Mutating a minibinder against a Claviceps Cyanovirin-N domain

The target was a Cyanovirin-N domain-containing protein from Claviceps.

Target sequence: MHALSLLAILLPLAAADTHNWCSCQSWTSGQNAKWGVNQMLSYFVCSQDFKGVAKFDVNTNRCNGLNGYKIDGDTWNGHCKAAALGYFPITMDGYMDISGTPLKVDEAVGLCR

Starting binder sequence: SMKQELKWFKRLVERLRFSGYTKAAAAVEALVKAADEAGLFALEEDEEPTEEDKKKMAEFKKQVQQALRKNQQ

Predicted complex (target, then binder):
């Protein structure tokens, strides 16, 4: 009887792409058509999709994991791309301000380190 | 336009649900549905909104904002 002890082999894929902090980079055609870190998009994703487990730092434009929380890079990237289709400013108490027209960018990508 | 506003509010509901804010998504969806049935979004794209139309939209947005604060915990 050869029970395969492959359970140890099945674990290597876990948490390989996690990071201490992330930002969203964006690009929009027209004026200033170049890639760059988008503060408001990054703040939106951090405050809405990582509430309670990460906190946004406006001085660095980084969403930082709290208390050892590591941000999954693929998950973060997906949120940047989804929010690029329409996002909002964040109020001082951490909620979306939906009073105006949604902000949009043409492309977004996550940047994590 | 009011039709584009409706599309955006429906997308907001989808985003809330995707992010796991099920209570907030349900609350906003109910508000959007009621407003749509009441004709809030019926104005044609080239029609000028009246002051009453603007007031109704502002009140609707205030209700959505309150629902987000209450249910996005």
């Amino acid at each position: 009887m050869h029970a395969l002890s492959l359970l140890a082999i099945l674990l290597p894929l876990a948490a390989a792409d996690t990071h201490n902090w992330c930002s969203c980079q964006s690009w929009t055609s027209g004026q200033n058509a170049k890639w760059g870190v988008n503060q408001m998009l990054s703040y939106f994703v951090c405050s809405q999709d990582f509430k309670g487990v990460a906190k946004f730092d406006v001085n660095t434009n980084r969403c930082n994991g709290l208390n050892g929380y590591k941000i999954d890079g693929d998950t973060w990237n997906g949120h940047c791309k989804a929010a690029a289709l329409g996002y909002f400013p964040i109020t001082m108490d951490g909620y979306m301000d939906i009073s105006g027209t949604p902000l949009k960018v043409d492309e977004a990508v996550g940047l994590c380190r | 336009s009011m039709k584009q506003e409706l599309k955006w509010f429906k997308r907001l509901v989808e985003r809330l649900r995707f992010s796991g804010y099920t209570k907030a998504a349900a609350a906003v969806e109910a508000l959007v549905k009621a407003a749509d049935e009441a004709g809030l979004f019926a104005l044609e794209e080239d029609e000028e909104p009246t002051e009453e139309d603007k007031k109704k939209m502002a009140e609707f947005k205030k209700q959505v904002q309150q629902a987000l604060r209450k249910n996005q915990q």

Every structure and binding effect described here was predicted by computation rather than measured.

The first mutant carried R11W in the binder's first helix, and predicted affinity rose. Arg11 had only grazed the target's Leu85, whereas the tryptophan packed against it. A broad aromatic ring probably covers a leucine better than a flexible, charged side chain does. Although the binder's Gln65 stopped packing against target Ile98, this mutant became the current lead.

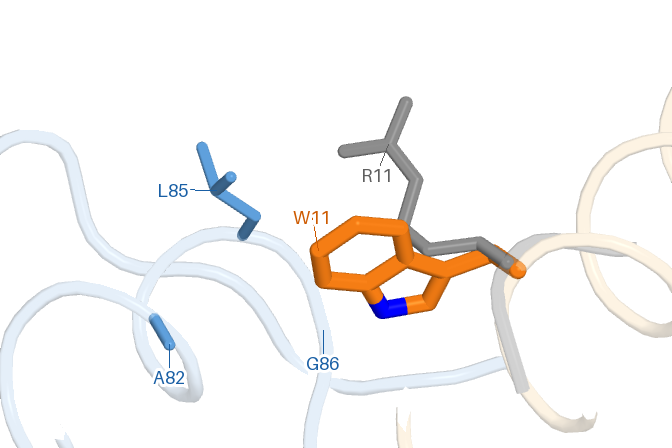
R11W beside target Ala82, Leu85 and Gly86, with the old side chain in gray, the new one in orange and target residues in blue. Here and below, any dashes link polar atoms that lie close in one sampled model; the text follows the consensus of the predictions, so the two can differ.

Adding F9L, L12A and R15L, all in the first helix, raised predicted affinity sharply. Leu9 rested against the target's Ile98, which Phe9 had hardly reached, and position 12 exchanged target Met96 for Phe88. Arg15 had lain against target Phe44 and Ala83 and formed a salt bridge with Asp49; Leu15 instead met Phe44 and Phe88. The binder's Phe18 also gained target Gly78. Smaller nonpolar side chains may have let the helix settle onto this hydrophobic surface, though no single mutation could be credited. All three were carried forward.

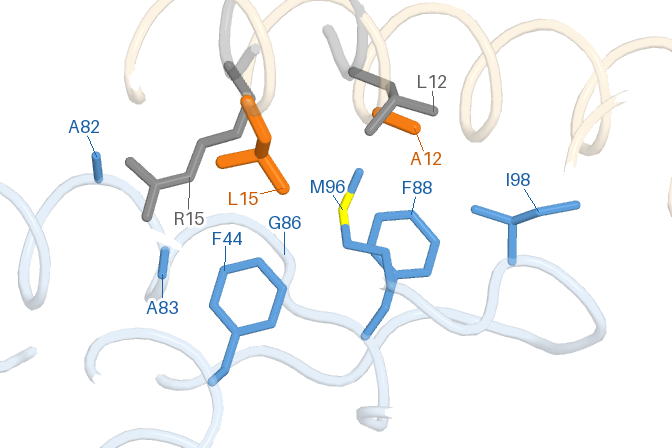
R15L and L12A with target Phe44, Ala82, Ala83, Gly86, Phe88, Met96 and Ile98.

With S19A, near the end of the first helix, predicted affinity fell steeply. Ser19 had formed a hydrogen bond with the target's Asp49, which an alanine side chain cannot do. The mutant could not be placed reliably on the target, however, so the part played by that bond remained uncertain. The current lead was kept.

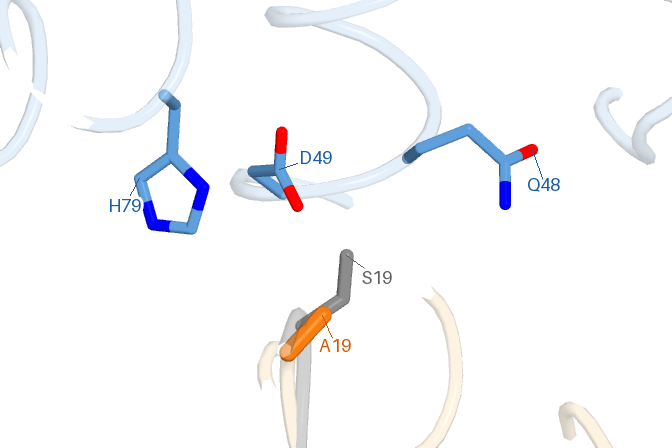
S19A, overlaid on the earlier design's pose, near target Gln48, Asp49 and His79.

Pairing W8Y in the first helix with L68V in the third caused a large fall in predicted affinity. Tyr8 met the target's Thr101 and Pro102, as Trp8 had, while position 68 moved from target Ile98 to Tyr95. The binder's Trp11 and Ala12 gained contacts, but its Phe18 lost target Gly78 and its Lys61 lost target Ile98. Shrinking two interface side chains may have loosened the fit, and neither mutation was retained.

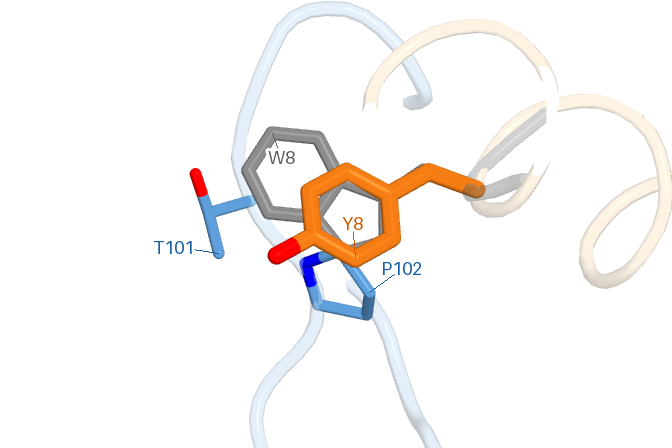
W8Y near target Thr101 and Pro102, with the old binder overlaid on the new pose.

The combination of E5Q, W8Y and L68V lowered predicted affinity greatly. Position 5, in the first helix, had no stable target contact as glutamate or glutamine. Tyr8 kept target Thr101 and Pro102, and Val68 kept target Ile98, which gained the binder's Ala12 but lost its Lys61. Smaller side chains can keep the same partners while burying less surface, a possible reason this mutant was outperformed by the current lead.

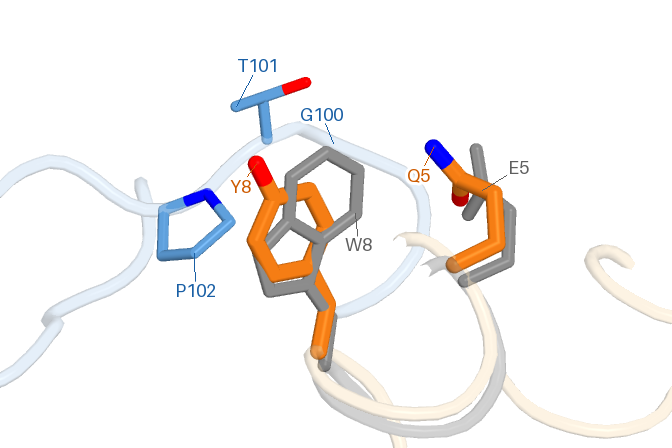
W8Y and E5Q with target Gly100, Thr101 and Pro102.

When L68V was made alone, predicted affinity fell. Valine still touched the target's Ile98, as the binder's Ala12 and Val28 now did too, but binder Phe18 and Lys61 lost target Gly78 and Ile98, respectively. Valine is shorter than leucine, and its branch next to the backbone suits a helix less well; either feature could have contributed. Leu68 stayed.

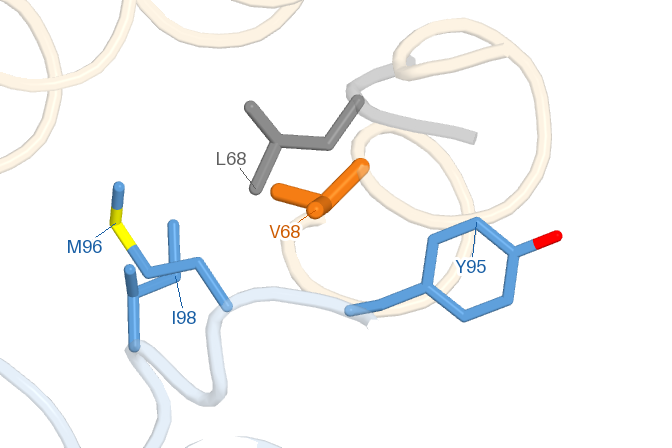
L68V beside target Tyr95, Met96 and Ile98.

The next mutant joined F18N in the first helix to Y21W in the following loop, and predicted affinity dropped far below that of the current lead. Phe18 had covered the target's Gly78, His79 and Ala82, while Tyr21 had leaned on target Gln48 and hydrogen-bonded to its backbone. No dependable bound arrangement emerged for the mutant. A small polar asparagine may replace a phenyl ring poorly, and tryptophan lacks tyrosine's hydroxyl, but the two effects could not be separated.

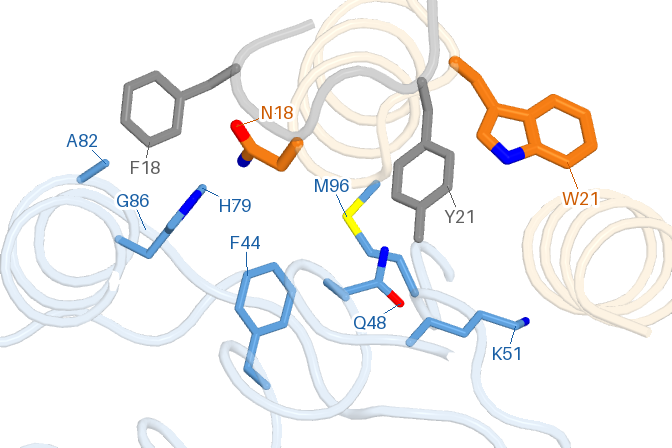
Y21W and F18N, overlaid on the earlier design's pose, with target residues including Gln48, Lys51, His79 and Ala82.

L6K together with L68V lowered predicted affinity. Position 6, in the first helix, had no lasting target contact before or after. Val68 only brushed target Tyr95 and Met96, where leucine had packed against Ile98. The binder's Leu15 also lost target Phe44, and its Lys61 lost target Ile98. The fall resembled that from L68V alone, so Lys6 had no evident effect, and both mutations were set aside.

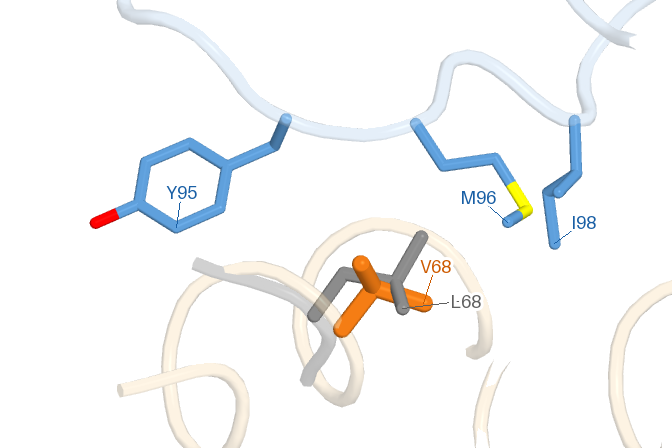
L68V with target Tyr95, Met96 and Ile98.

For the mutant bearing W8Y, K10E and L68V, predicted affinity fell. Tyr8 remained on the target's Thr101 and Pro102, Val68 merely skimmed target Tyr95 and Met96, and binder Lys61 again lost target Ile98. Position 10, in the first helix, held no steady contact with either charge. The contacts did not explain why this fall was milder than with W8Y and L68V alone. The current lead was unchanged.

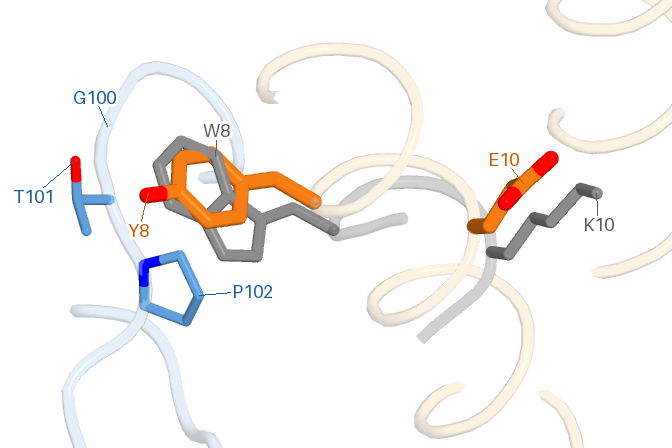
W8Y and K10E with target Gly100, Thr101 and Pro102.

Combining S19A with Y21S raised predicted affinity. Ala19 packed against the target's Asp49 in place of the serine's hydrogen bond, and Ser21 gave up the tyrosine's contacts with target Gln48 without making stable new ones. The binder's Trp8 gained target Gly86. Since S19A alone had fared so badly, its effect evidently depended on position 21, and the hydrogen bond to Asp49 was not essential. Removing the bulky tyrosine perhaps let the helix seat differently, though Y21S was never tested alone. This mutant became the current lead.

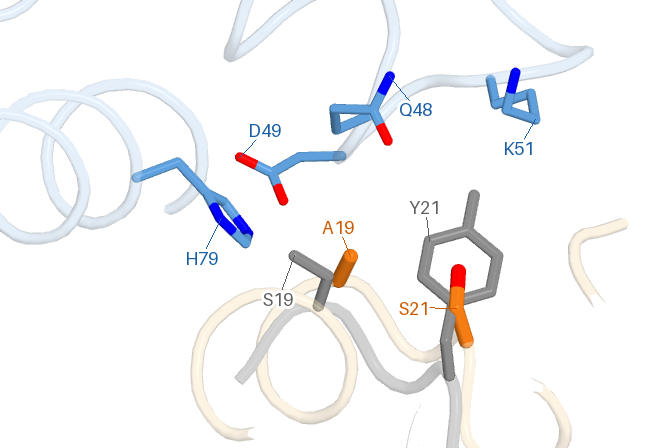
S19A and Y21S near target Gln48, Asp49, Lys51 and His79.

On that background, E5Q with W8Y brought a fall in predicted affinity. Position 5 again made no steady contact. Trp8 had spanned the target's Gly86, Pro102 and Lys104, whereas Tyr8 reached Thr101 and Pro102, and binder Lys61 lost target Ile98. With Leu68 intact this time, the smaller ring at position 8 was the likelier cause. Neither mutation was kept.

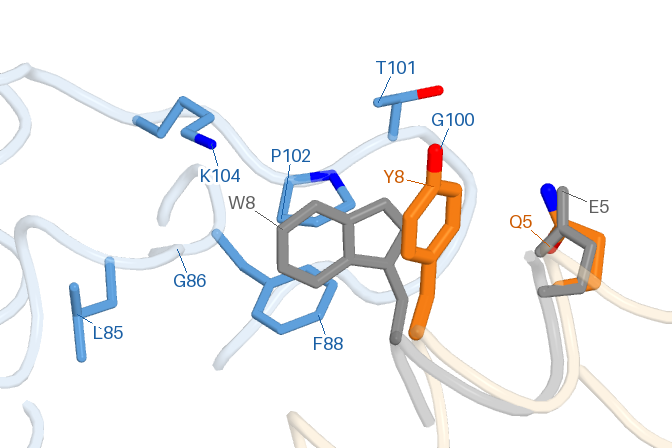
W8Y and E5Q with target residues including Gly86, Thr101, Pro102 and Lys104.

W8Y and L68V, made together in the current lead, sent predicted affinity sharply down. Tyr8 again traded target Gly86 and Lys104 for Thr101, and position 68 moved from target Met96, its partner in this lead, to Ile98. New contacts included a hydrogen bond from binder Lys61 to the backbone of target Ser99. Meanwhile binder Phe18 lost target Gly78 and His79, and binder Ala19 lost target Asp49, suggesting that the end of the first helix was less well seated.

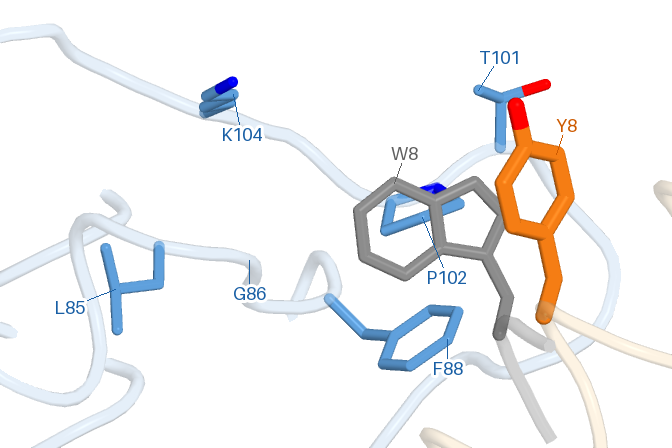
W8Y among target Leu85, Gly86, Phe88, Thr101, Pro102 and Lys104.

A mutant with A12D in the first helix and R69Q in the third showed a steep fall in predicted affinity. Ala12 had sat against the target's Phe88, while Arg69 had formed a salt bridge with target Asp93 and lain along Tyr95. The mutant's placement was too uncertain to reveal new contacts. Burying a carboxylate among nonpolar residues is generally costly, and neutral glutamine cannot form a salt bridge, so either mutation could have been responsible. Both were discarded.

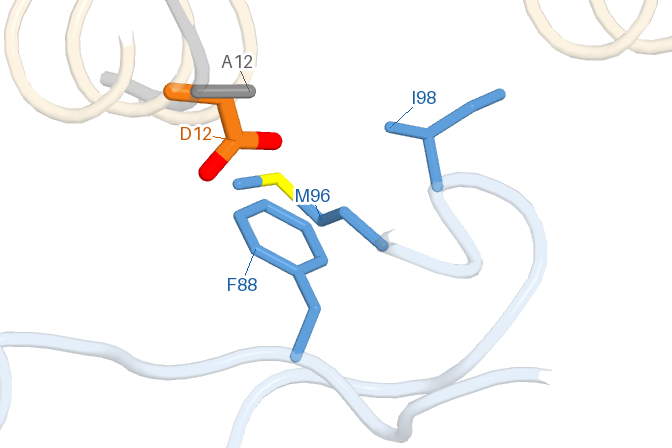
A12D, overlaid on the earlier design's pose, beside target Phe88, Met96 and Ile98.

When W8Y was paired with N71Y, predicted affinity fell a long way. Position 71, in the third helix, found no stable target partner as either residue. Tyr8 once more lay on target Thr101 and Pro102 without Gly86 and Lys104, and binder Phe18 lost target Gly78. This fitted a preference for tryptophan at position 8, although Tyr71 may have added to the loss. The current lead stood.

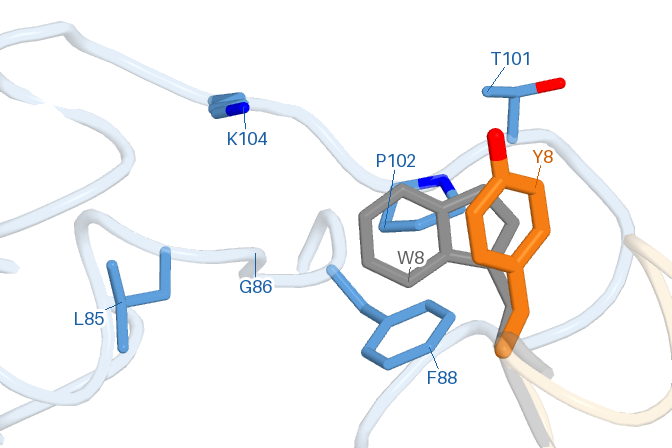
W8Y with target Leu85, Gly86, Phe88, Thr101, Pro102 and Lys104.

The single mutation D53E, in the third helix, produced a large fall in predicted affinity and was not kept. Asp53 had no persistent target contact, and glutamate preserves its charge while adding just one methylene group. Yet the mutant yielded no trustworthy complex, a result the contacts did not explain.

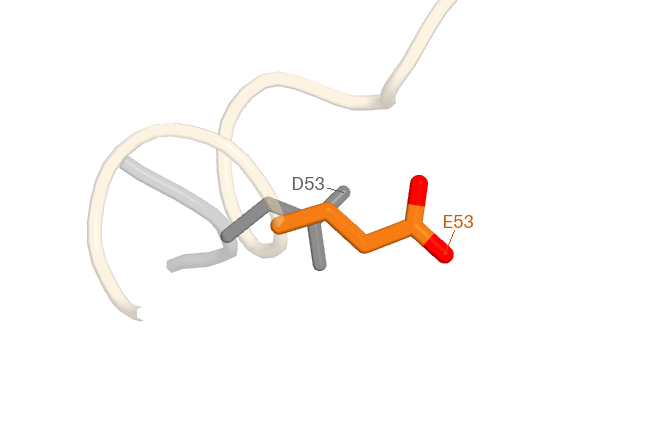
D53E, with no target residue near enough to be drawn.

Q63K and L68V, both in the third helix, lowered predicted affinity substantially. Position 63 made no steady contact in either form, and position 68 switched from target Met96 to Ile98. Among other gains, binder Ser21 formed a hydrogen bond with target Lys51, but binder Trp11 lost target Leu85 and binder Phe18 lost target Gly78 and Ala82. The new contacts apparently could not replace that aromatic packing, and the mutant was dropped.

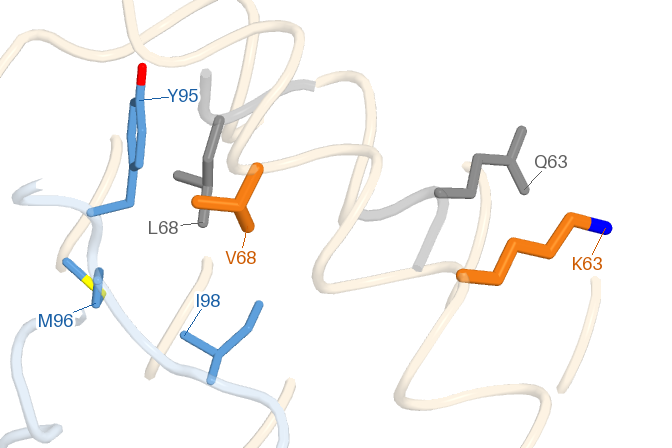
L68V and Q63K with target Tyr95, Met96 and Ile98.

With L68V by itself in the current lead, predicted affinity fell heavily. Valine again met target Ile98 instead of Met96. The binder's Trp8, Trp11 and Ala12 gained contacts, but Trp8, Phe18 and Ala19 lost target Gly86, Gly78 and Asp49, respectively. Shortening one side chain in the third helix thus seemed to disturb how the first helix sat, and leucine was retained.

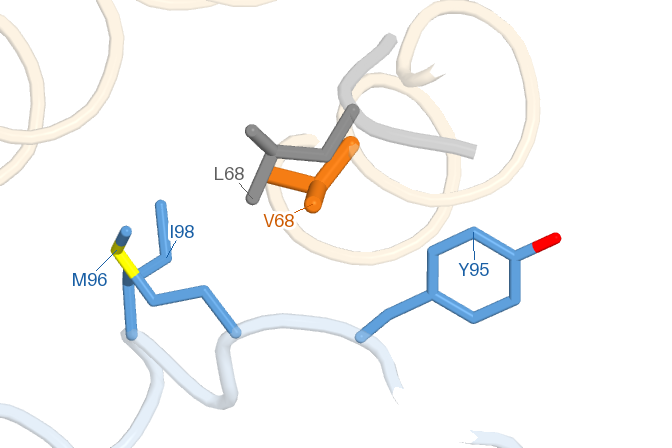
L68V near target Tyr95, Met96 and Ile98.

The best design overall carried F9L, R11W, L12A, R15L, S19A and Y21S. Its predicted affinity was far above that of the starting binder, and its interface was modelled with confidence.

Final binder sequence: SMKQELKWLKWAVELLRFAGSTKAAAAVEALVKAADEAGLFALEEDEEPTEEDKKKMAEFKKQVQQALRKNQQ

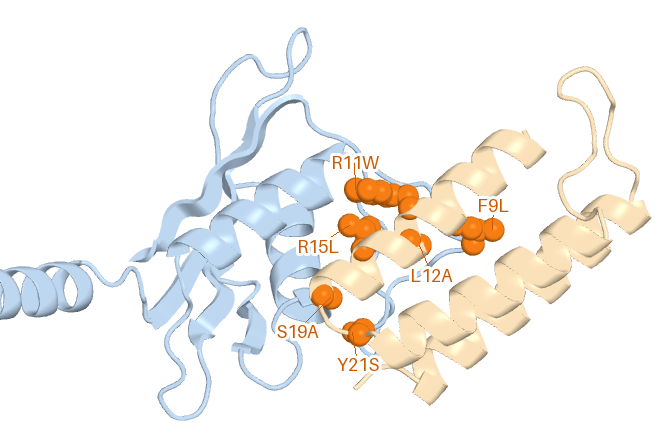
The whole final complex, with the target in pale blue, the binder in pale orange and side chains that differ from the start as orange spheres.

The predictions favored a largely nonpolar face on the binder's first helix. Large aromatics covered the target's surface: Trp8 on Gly86, Pro102 and Lys104; Trp11 on Leu85 and Gly86, with a hydrogen bond to the Gly86 backbone; and Phe18 on Gly78, His79 and Ala82. Between them, the binder's smaller Ala12, Leu15 and Leu16 fitted the target patch of Phe44, Phe88 and Met96. Alanine at binder position 19 was favored only alongside serine at 21.

On the third helix, the favored design kept Leu68 against target Met96, Lys61 and Val64 against target Ile98, and Gln65 hydrogen-bonded to the target backbone at those same residues. The binder's positively charged Arg69 paired with target Asp93, and its Gln72, just beyond the helix, hydrogen-bonded to target Gln48.

The predictions argued against valine at binder position 68, S19A alone and, for unclear reasons, D53E. Tyrosine at position 8 lost in every combination tried, and the pairs F18N with Y21W and A12D with R69Q were disfavored as well, though none of those mutations was tested singly.